Nanobody edits at the surface of a DUF6624 protein

The starting design is a 115-residue nanobody that lays its three CDR loops and part of its framework against the target, a DUF6624 domain-containing protein from Gammaproteobacteria. All structures here are computer predictions, and each outcome is calculated from the modelled interface, not measured.

Target sequence: MHQRNASRLKEIIRAHCWPGISLVGEEASKAAWLVAQHSVSEAGFMAECVHLLEEAVAKDDAEGWHLAFLQDRVRTLAGEPQYYGTQFDVDENGWPTPFPIKDPASVNERRAQLGLDSLEERLGQMTEQERKRRANSQHAS

Starting design: EVQLVESGGGLVQTGDSLRLSCAASGSSGEINVMAWFRQAPGKQRELVARVFIDGNIKYADFAKVRFTISRDTAKQTVYLQMSSLRPEDTAVYYCAVIPSGTLYWGQGTQVTVSS

Backbone model:
């Protein structure tokens, strides 16, 4: 893989804080987020990126949903309940289901703060897509 | 949109081994879960195994001993090594992936185990 990697992102962060939209533009800022998302073997680095991204989002210099996805990935990799319900599993019958969520009664307030639709809307979209696939499928039992 | 390319199915005899593979390609590099399911005629689709992006694995009880799931994150490919195959393993095997919260399924590959 000749794409940017964690070492290159670390160099950028040392010279600048999070490479936010104002500094590098939307496309490059998303690429930095993707590098952080793929740094699954470096949990400390990912957690550092979450902290930096929180600050950038607070200044409207990064996308809220980038923060939600990265934070939830850090939590699920650590075996802990996610904050925003962005990480999904598949149950034993093949239906989408979110990984465990911390304080699920308030999850939609947290999602809304970062510009996400409700969990029910997202899960409903995934579930309806799977329902339609099964209804149209040649492999229905 | 993610595209899944499955391979490795076929007709084999009891006791044989097969290795299934499923390569994911498309718009997102964020695949949290890759899984294998199977569906025999007249039965419901059932989980065989799944692997999370950190390498954490869960198997169905029937698969724990005879099947091994693995993934190559760089290639976005999931494998199912099946050994000591039995006629009751005859099914269409499907890969499933969840990139960015959207569930995608492969077209399926037939595994037929003759006695």
């Amino acid at each position: 893989m000749h794409q940017r990697n964690a070492s290159r992102l670390k160099e950028i962060i040392r010279a600048h804080c999070w490479p936010g939209i104002s500094l590098v533009g939307e496309e490059a800022s998303k690429a930095a987020w993707l590098v952080a998302q793929h740094s699954v073997s470096e949990a400390g680095f990912m957690a550092e990126c979450v902290h930096l991204l929180e600050e950038a989002v607070a200044k409207d210099d990064a996308e809220g949903w980038h923060l939600a996805f990265l934070q939830d990935r850090v939590r699920t990799l650590a075996g802990e309940p996610q904050y925003y319900g962005t990480q999904f599993d598949v149950d034993e019958n093949g239906w989408p289901t979110p990984f465990p969520i911390k304080d699920p009664a308030s999850v939609n307030e947290r999602r809304a703060q970062l510009g996400l639709d409700s969990l029910e809307e997202r899960l409903g979209q995934m579930t309806e897509q799977e329902r339609k696939r099964r209804a149209n499928s040649q492999h229905a039992s | 949109e993610v595209q899944l390319v499955e391979s490795g199915g076929g007709l084999v005899q009891t006791g044989d081994s097969l290795r299934l593979s499923c390569a994911a390609s498309g718009s997102s590099g964020e695949i949290n879960v890759m899984a294998w399911f199977r569906q025999a005629p007249g039965k419901q689709r059932e989980l065989v195994a799944r692997v999370f992006i950190d390498g954490n694995i869960k198997y169905a009880d029937f698969a724990k001993v005879r099947f091994t799931i693995s993934r190559d994150t760089a290639k976005q490919t999931v494998y199912l090594q099946m050994s000591s195959l039995r006629p009751e393993d005859t099914a269409v095997y499907y890969c499933a992936v969840i990139p960015s919260g959207t569930l995608y399924w492969g077209q399926g590959t037939q595994v037929t185990v003759s006695s």

Numbering runs sequentially along each chain, without an antibody scheme. The binder's Val33, Phe37, Phe52 and Ile98 cover a patch built around the target's strands, including Phe88, Val90 and Phe99, and its Arg50 forms a salt bridge with target Asp89. Among the target's helices, CDR1 reaches His38 and Arg73, while CDR3 reaches Arg122. Each design below is made from the working design, the best one so far.

1. What do G29Y in CDR1 and G101Q in CDR3 do to the starting design? Result: The pair is predicted to bind far better and becomes the working design. Both glycines offer backbone hydrogen bonds, to target His38 and Arg122 respectively. Tyr29 instead rests against target Trp33 and Leu34. Gln101 nestles among target Phe69, Phe88, Arg122 and Met126, hydrogen bonding to Arg122 and the Thr86 backbone. Filling vacant space probably helps, though neither edit can be credited alone.

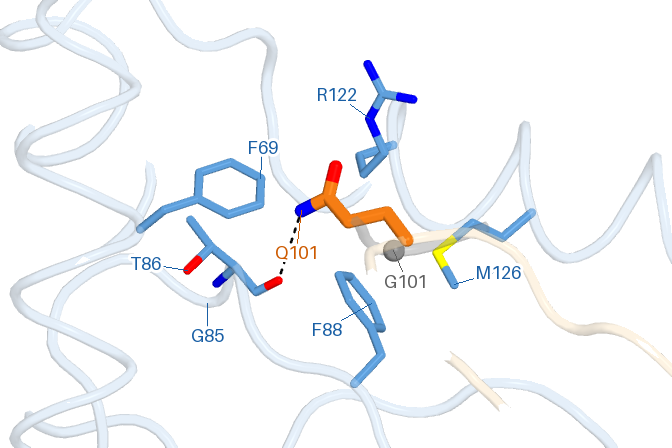
G101Q near target Phe69, Thr86, Phe88, Arg122 and Met126, with the old residue gray, the new one orange and the target's residues blue. Throughout, dashed lines are the polar contacts of just the one model drawn; the text counts only contacts that most of the models share.

2. How does S100D in CDR3 fare? Result: Predicted binding is about the same, and the working design stays. Ser100 only grazes target Phe69, and aspartate finds no lasting partner. Other changes may offset one another: binder Ile53 regains target Val40, while binder Leu103 loses target Glu130.

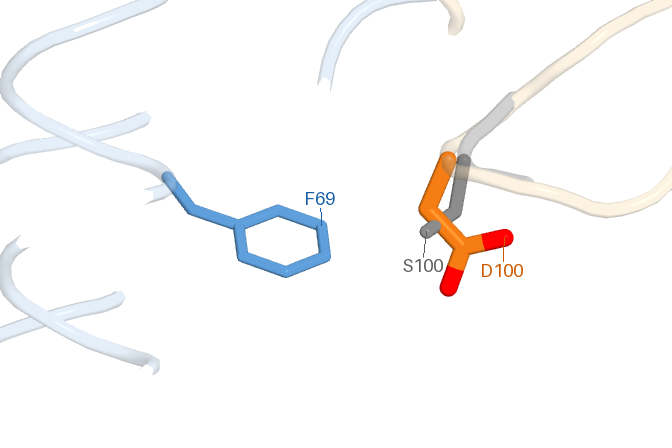
S100D beside target Phe69.

3. What follows from I53Y in CDR2 with L103H in CDR3? Result: A large loss is predicted, so neither is kept. Beforehand, Ile53 skims target Val40, Arg73 and Leu77, and Leu103 leans on target Glu130. The edited binder cannot be placed reliably, leaving no new contacts to explain the loss.

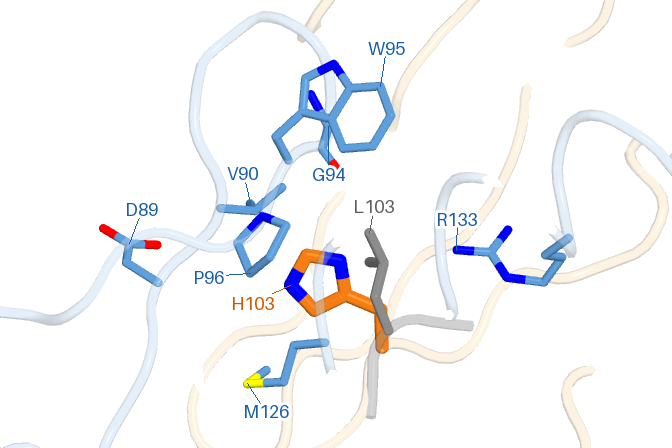
L103H with target Val90, Gly94, Pro96, Met126 and Arg133.

4. How do T102Q and L103Y, neighbors in CDR3, affect binding? Result: They are expected to reduce affinity sharply and are dropped. Position 102 barely reaches target Met126 with either side chain. Tyr103 keeps leucine's contact with target Glu130, adds Val90, Gly94 and Pro96, and hydrogen bonds to the Gly94 backbone. However, binder Arg50 loses its hydrogen bond to the target's Val90 backbone, and binder Phe52 leaves target Asp89. The larger ring may disturb the fit along the strands.

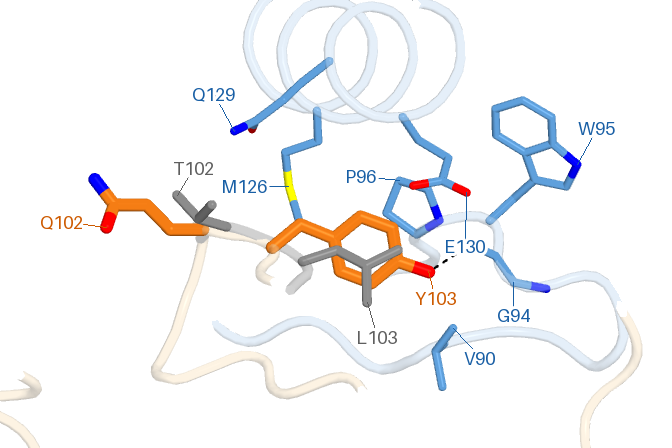
L103Y and T102Q with target Val90, Gly94, Pro96, Met126 and Glu130.

5. What happens with A35V in CDR1 and I98K in CDR3? Result: This design is predicted to bind far worse and is set aside. Ala35 lies just within reach of target Val90, while Ile98 sits against target Phe88, Asp89 and Val90. No dependable pose emerges after the edits. Burying lysine's charge in a largely nonpolar spot could be costly, even with an aspartate nearby.

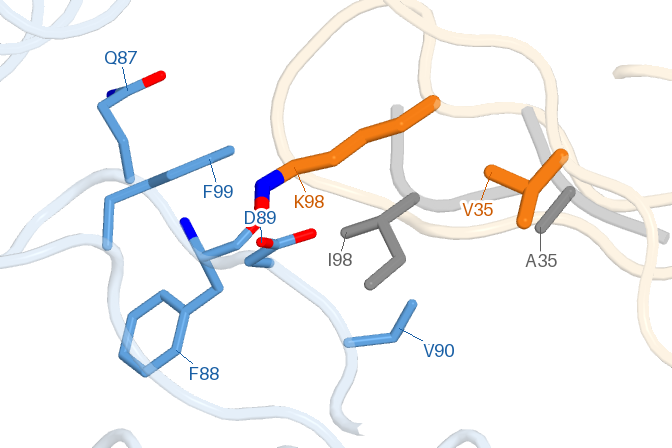
I98K and A35V with target Gln87, Phe88, Asp89, Val90 and Phe99.

6. What is the effect of E30S and V33Y, both in CDR1? Result: The predicted loss is large, and the working design stands. Glu30 makes a backbone hydrogen bond to target His38, and Val33 touches target Phe99. The new complex is too uncertain to read, so crowding by tyrosine is only a possibility.

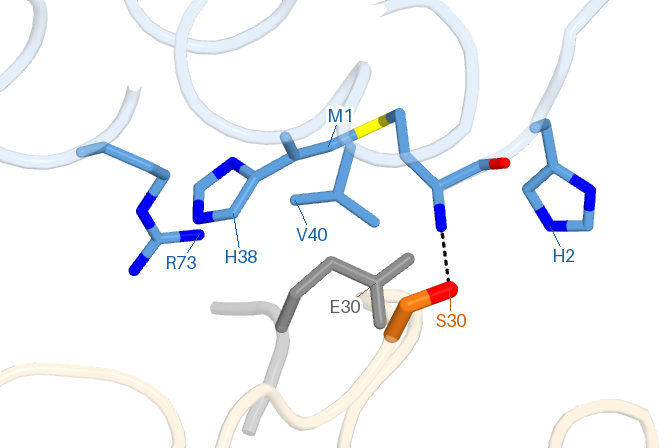
E30S with target His38, Val40 and Arg73.

7. How does CDR1 respond to Y29M with E30P? Result: The edits are expected to enhance affinity, and both enter the working design. Met29 retains tyrosine's contact with target Trp33 and trades Leu34 for Gln37. Where Glu30 bonds through its backbone to target His38, Pro30 fits against target Gln37, His38 and Arg73, with a backbone hydrogen bond to Arg73. Proline may steady the loop in a useful shape, although its share cannot be separated from methionine's.

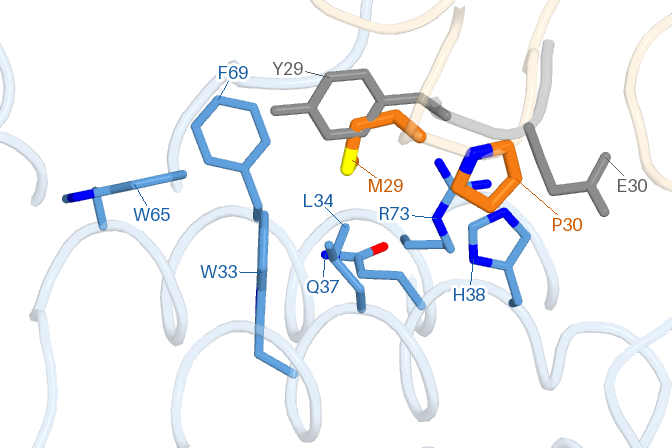
Y29M and E30P with target Trp33, Leu34, Gln37, His38 and Arg73.

8. What does V33N in CDR1 do alone? Result: It brings a large predicted loss, so valine stays. Val33 lies against target Asp89 and Phe99, whereas asparagine only brushes Phe99. The side chains are similar in size, which suggests that this site needs a nonpolar surface that an amide cannot supply.

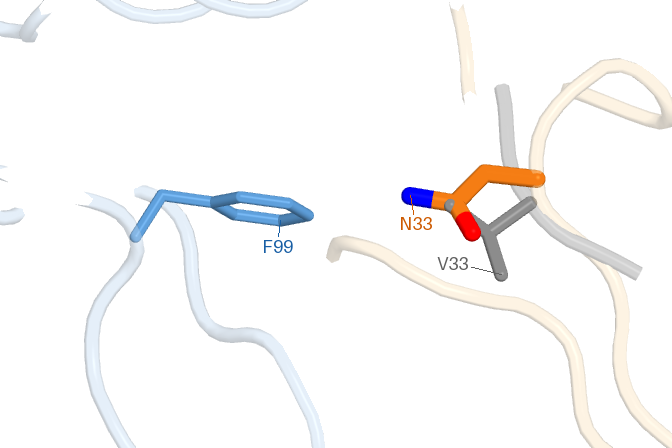
V33N beside target Phe99, with the old binder laid onto the new pose.

9. What comes of F52L in CDR2? Result: The design is predicted to bind better, and the edit is carried forward. Phe52 touches target Thr76 and Phe99; leucine keeps only Phe99. Elsewhere, binder Ser28 meets target Leu34, binder Ser100 meets target Phe69, and the binder's Pro99 backbone bonds to target Arg73. Binder Asn32 gives up hydrogen bonds to target Arg73 and Gln87. The smaller side chain may let the other loops settle more favorably.

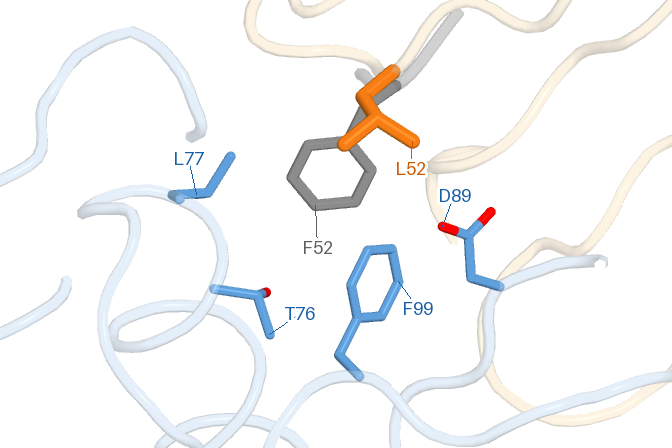
F52L with target Thr76, Leu77, Asp89 and Phe99.

10. Where do N32G and A35S in CDR1 lead? Result: Affinity is expected to fall, and neither is adopted. Gly32 loses asparagine's faint contact with target Arg73 and Phe99, while Ser35, like alanine, scarcely meets target Val90. Binder Ser28 also loses target Leu34 and His38, and binder Met29 loses target Trp33. Despite new contacts from binder Ile31, the loop seems to sit less well, perhaps through glycine's flexibility.

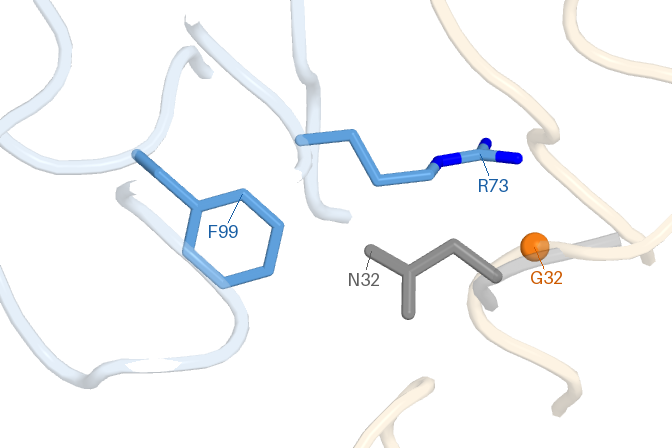
N32G with target Arg73 and Phe99.

11. How do P30V in CDR1 and I53Q in CDR2 compare with the working design? Result: Together they are predicted to bind worse and are discarded. Val30 preserves proline's contacts with target His38 and Arg73 but misses Gln37. Position 53 shifts from target Val40 to Leu77. Binder Ser100 also loses target Phe69 and its hydrogen bonds to Arg73 and Gln87, so part of the cost may arise in CDR3.

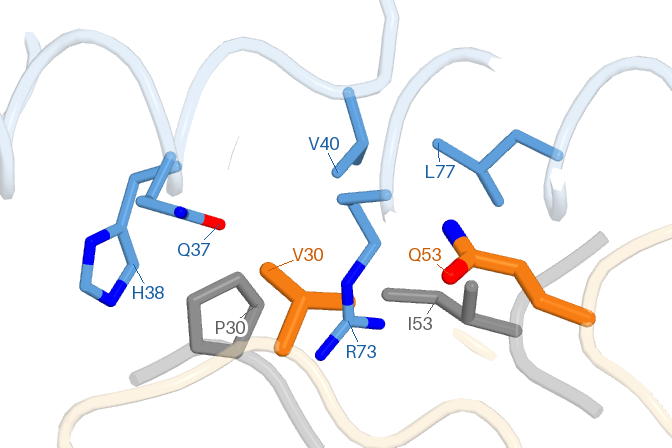
P30V and I53Q with target Gln37, His38, Val40, Arg73 and Leu77.

12. What does L103G in CDR3 bring? Result: A loss is predicted, and leucine remains. By now Leu103 only lightly touches target Gly94, Pro96, Met126, Gln129 and Glu130. Glycine makes no steady contact, and binder Ser100 loses its hydrogen bond to target Gln87. Leucine's light contacts may add up, or it may support the loop's shape.

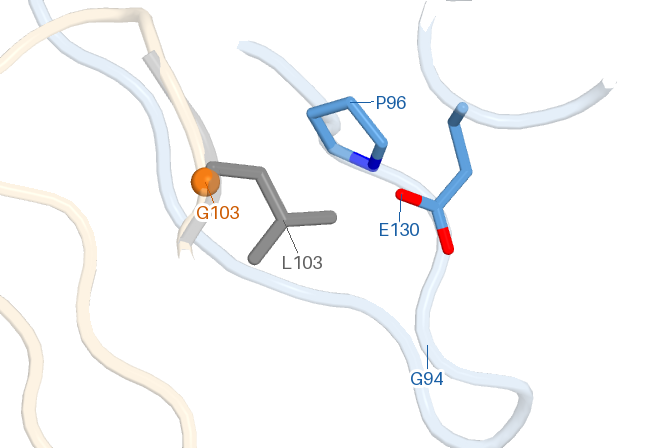
L103G with target Gly94, Pro96 and Glu130.

13. What happens when D54R in CDR2 accompanies Q101K in CDR3? Result: The pair is expected to reduce affinity and is not retained. Asp54 hardly reaches target Thr76 and Leu77, whereas Arg54 rests on Leu77 and hydrogen bonds to the target's Val40 backbone. Lys101 gives up glutamine's contacts with target Phe69 and Phe88 and puts a positive charge beside target Arg122. Repulsion and lost packing plausibly outweigh the new CDR2 contacts.

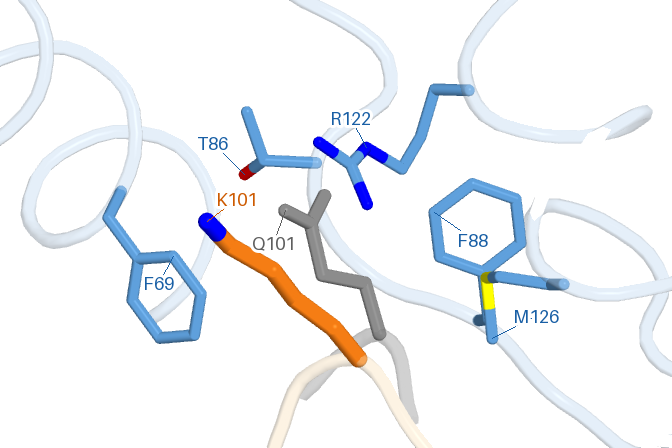
Q101K with target Phe69, Thr86, Phe88, Arg122 and Met126.

14. How do A35W in CDR1 and I98F in CDR3 fare? Result: The design is predicted to bind worse, leaving the working design unchanged. Trp35 presses on target Asp89 and Val90, where alanine barely reaches Val90. Phe98 keeps isoleucine's contacts with target Phe88 and Val90, exchanging Asp89 for Pro96 and Met126. Meanwhile, binder Ser28, Met29 and Pro30 respectively lose target Leu34, Gln37 and the hydrogen bond to Arg73. The added bulk may push CDR1 out of position.

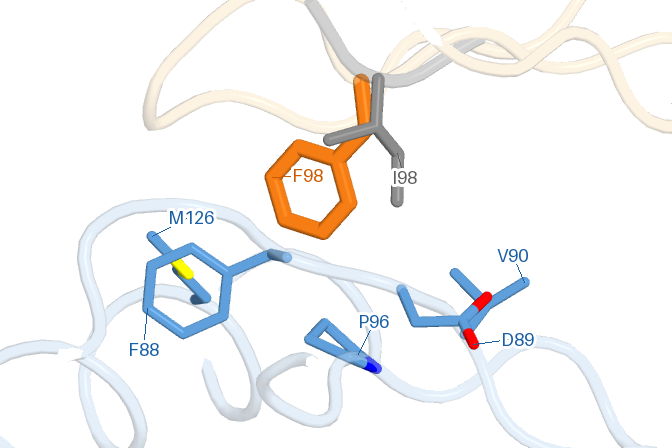
I98F with target Phe88, Asp89, Val90, Pro96 and Met126.

15. What follows from V33K in CDR1 with Q101S in CDR3? Result: Predicted affinity drops steeply, and both edits are left behind. Val33 covers target Phe99, and Gln101 fits against target Phe69, Phe88 and Arg122. The new design has no trustworthy placement. Charge at the first site and shorter reach at the second are possible causes.

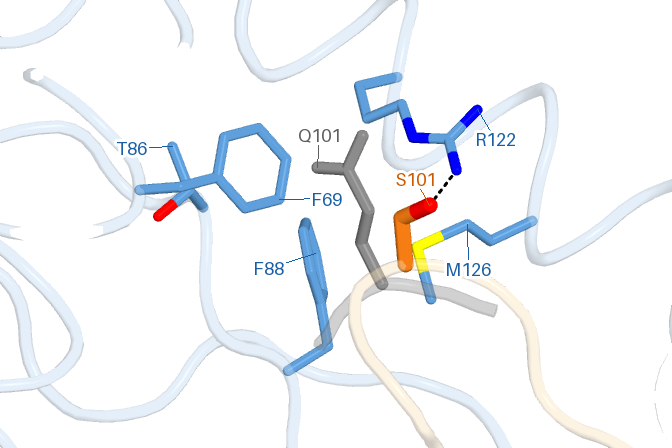
Q101S with target Phe69, Thr86, Phe88, Arg122 and Met126.

16. What do Q101Y and T102M do in CDR3? Result: They give a predicted loss and are not kept. Tyr101 meets target Phe69, Phe88 and Arg122 as glutamine does, and Met102, like threonine, only skims target Met126 and Gln129. These contacts do not explain the outcome, though binder Ser28 loses target Leu34 and binder Ser100 loses its hydrogen bond to target Arg73.

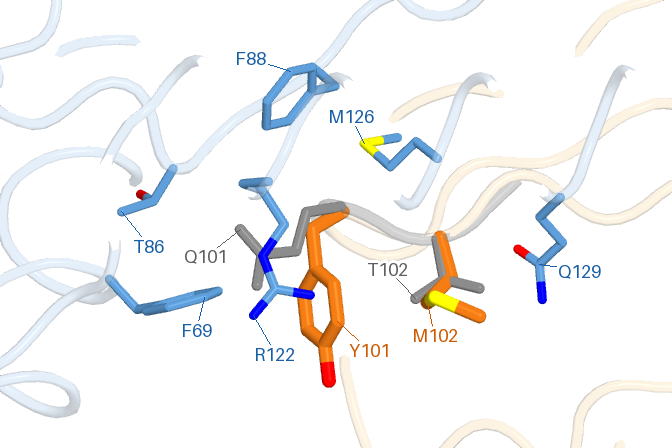
Q101Y and T102M with target Phe69, Phe88, Arg122, Met126 and Gln129.

The best overall is design 9, which differs from the start by G29M, E30P, F52L and G101Q. It is predicted to bind far better than the starting design, and its interface is modelled with confidence.

Final design: EVQLVESGGGLVQTGDSLRLSCAASGSSMPINVMAWFRQAPGKQRELVARVLIDGNIKYADFAKVRFTISRDTAKQTVYLQMSSLRPEDTAVYYCAVIPSQTLYWGQGTQVTVSS

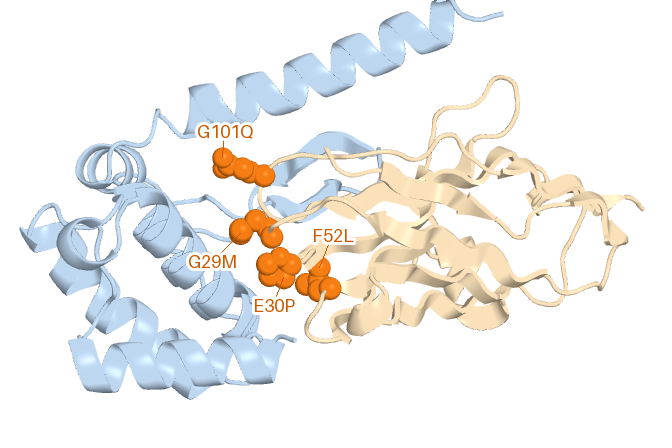
The final complex, with the target pale blue, the binder pale orange and side chains that differ from the start as orange spheres.

Against this target, the predictions favor moderately sized nonpolar side chains over the central patch: binder Val33 and Leu52 on target Phe99, and binder Ile98 on target Phe88 and Val90. Single edits support Val33, Leu52 and the more peripheral Leu103, while the other preferences rest on paired edits.

Along the helices, they favor binder Met29 and Pro30 against target Trp33, Gln37 and His38, and a neutral, polar Gln101 among target Phe69, Phe88 and Arg122. Binder Pro30, Pro99 and Ser100 hydrogen bond to target Arg73. The binder's Arg50 salt bridge and its framework Phe37, Leu47 and Trp105 also carry the interface, though no edit tests them.

On the binder, the predictions argue against polar or charged residues at 33, lysine at 98 or 101, paired aromatics at 35 and 98, and removing the side chain at 103. Larger residues often add local contacts while weakening others, so the favored designs keep CDR1 and CDR3 seated together.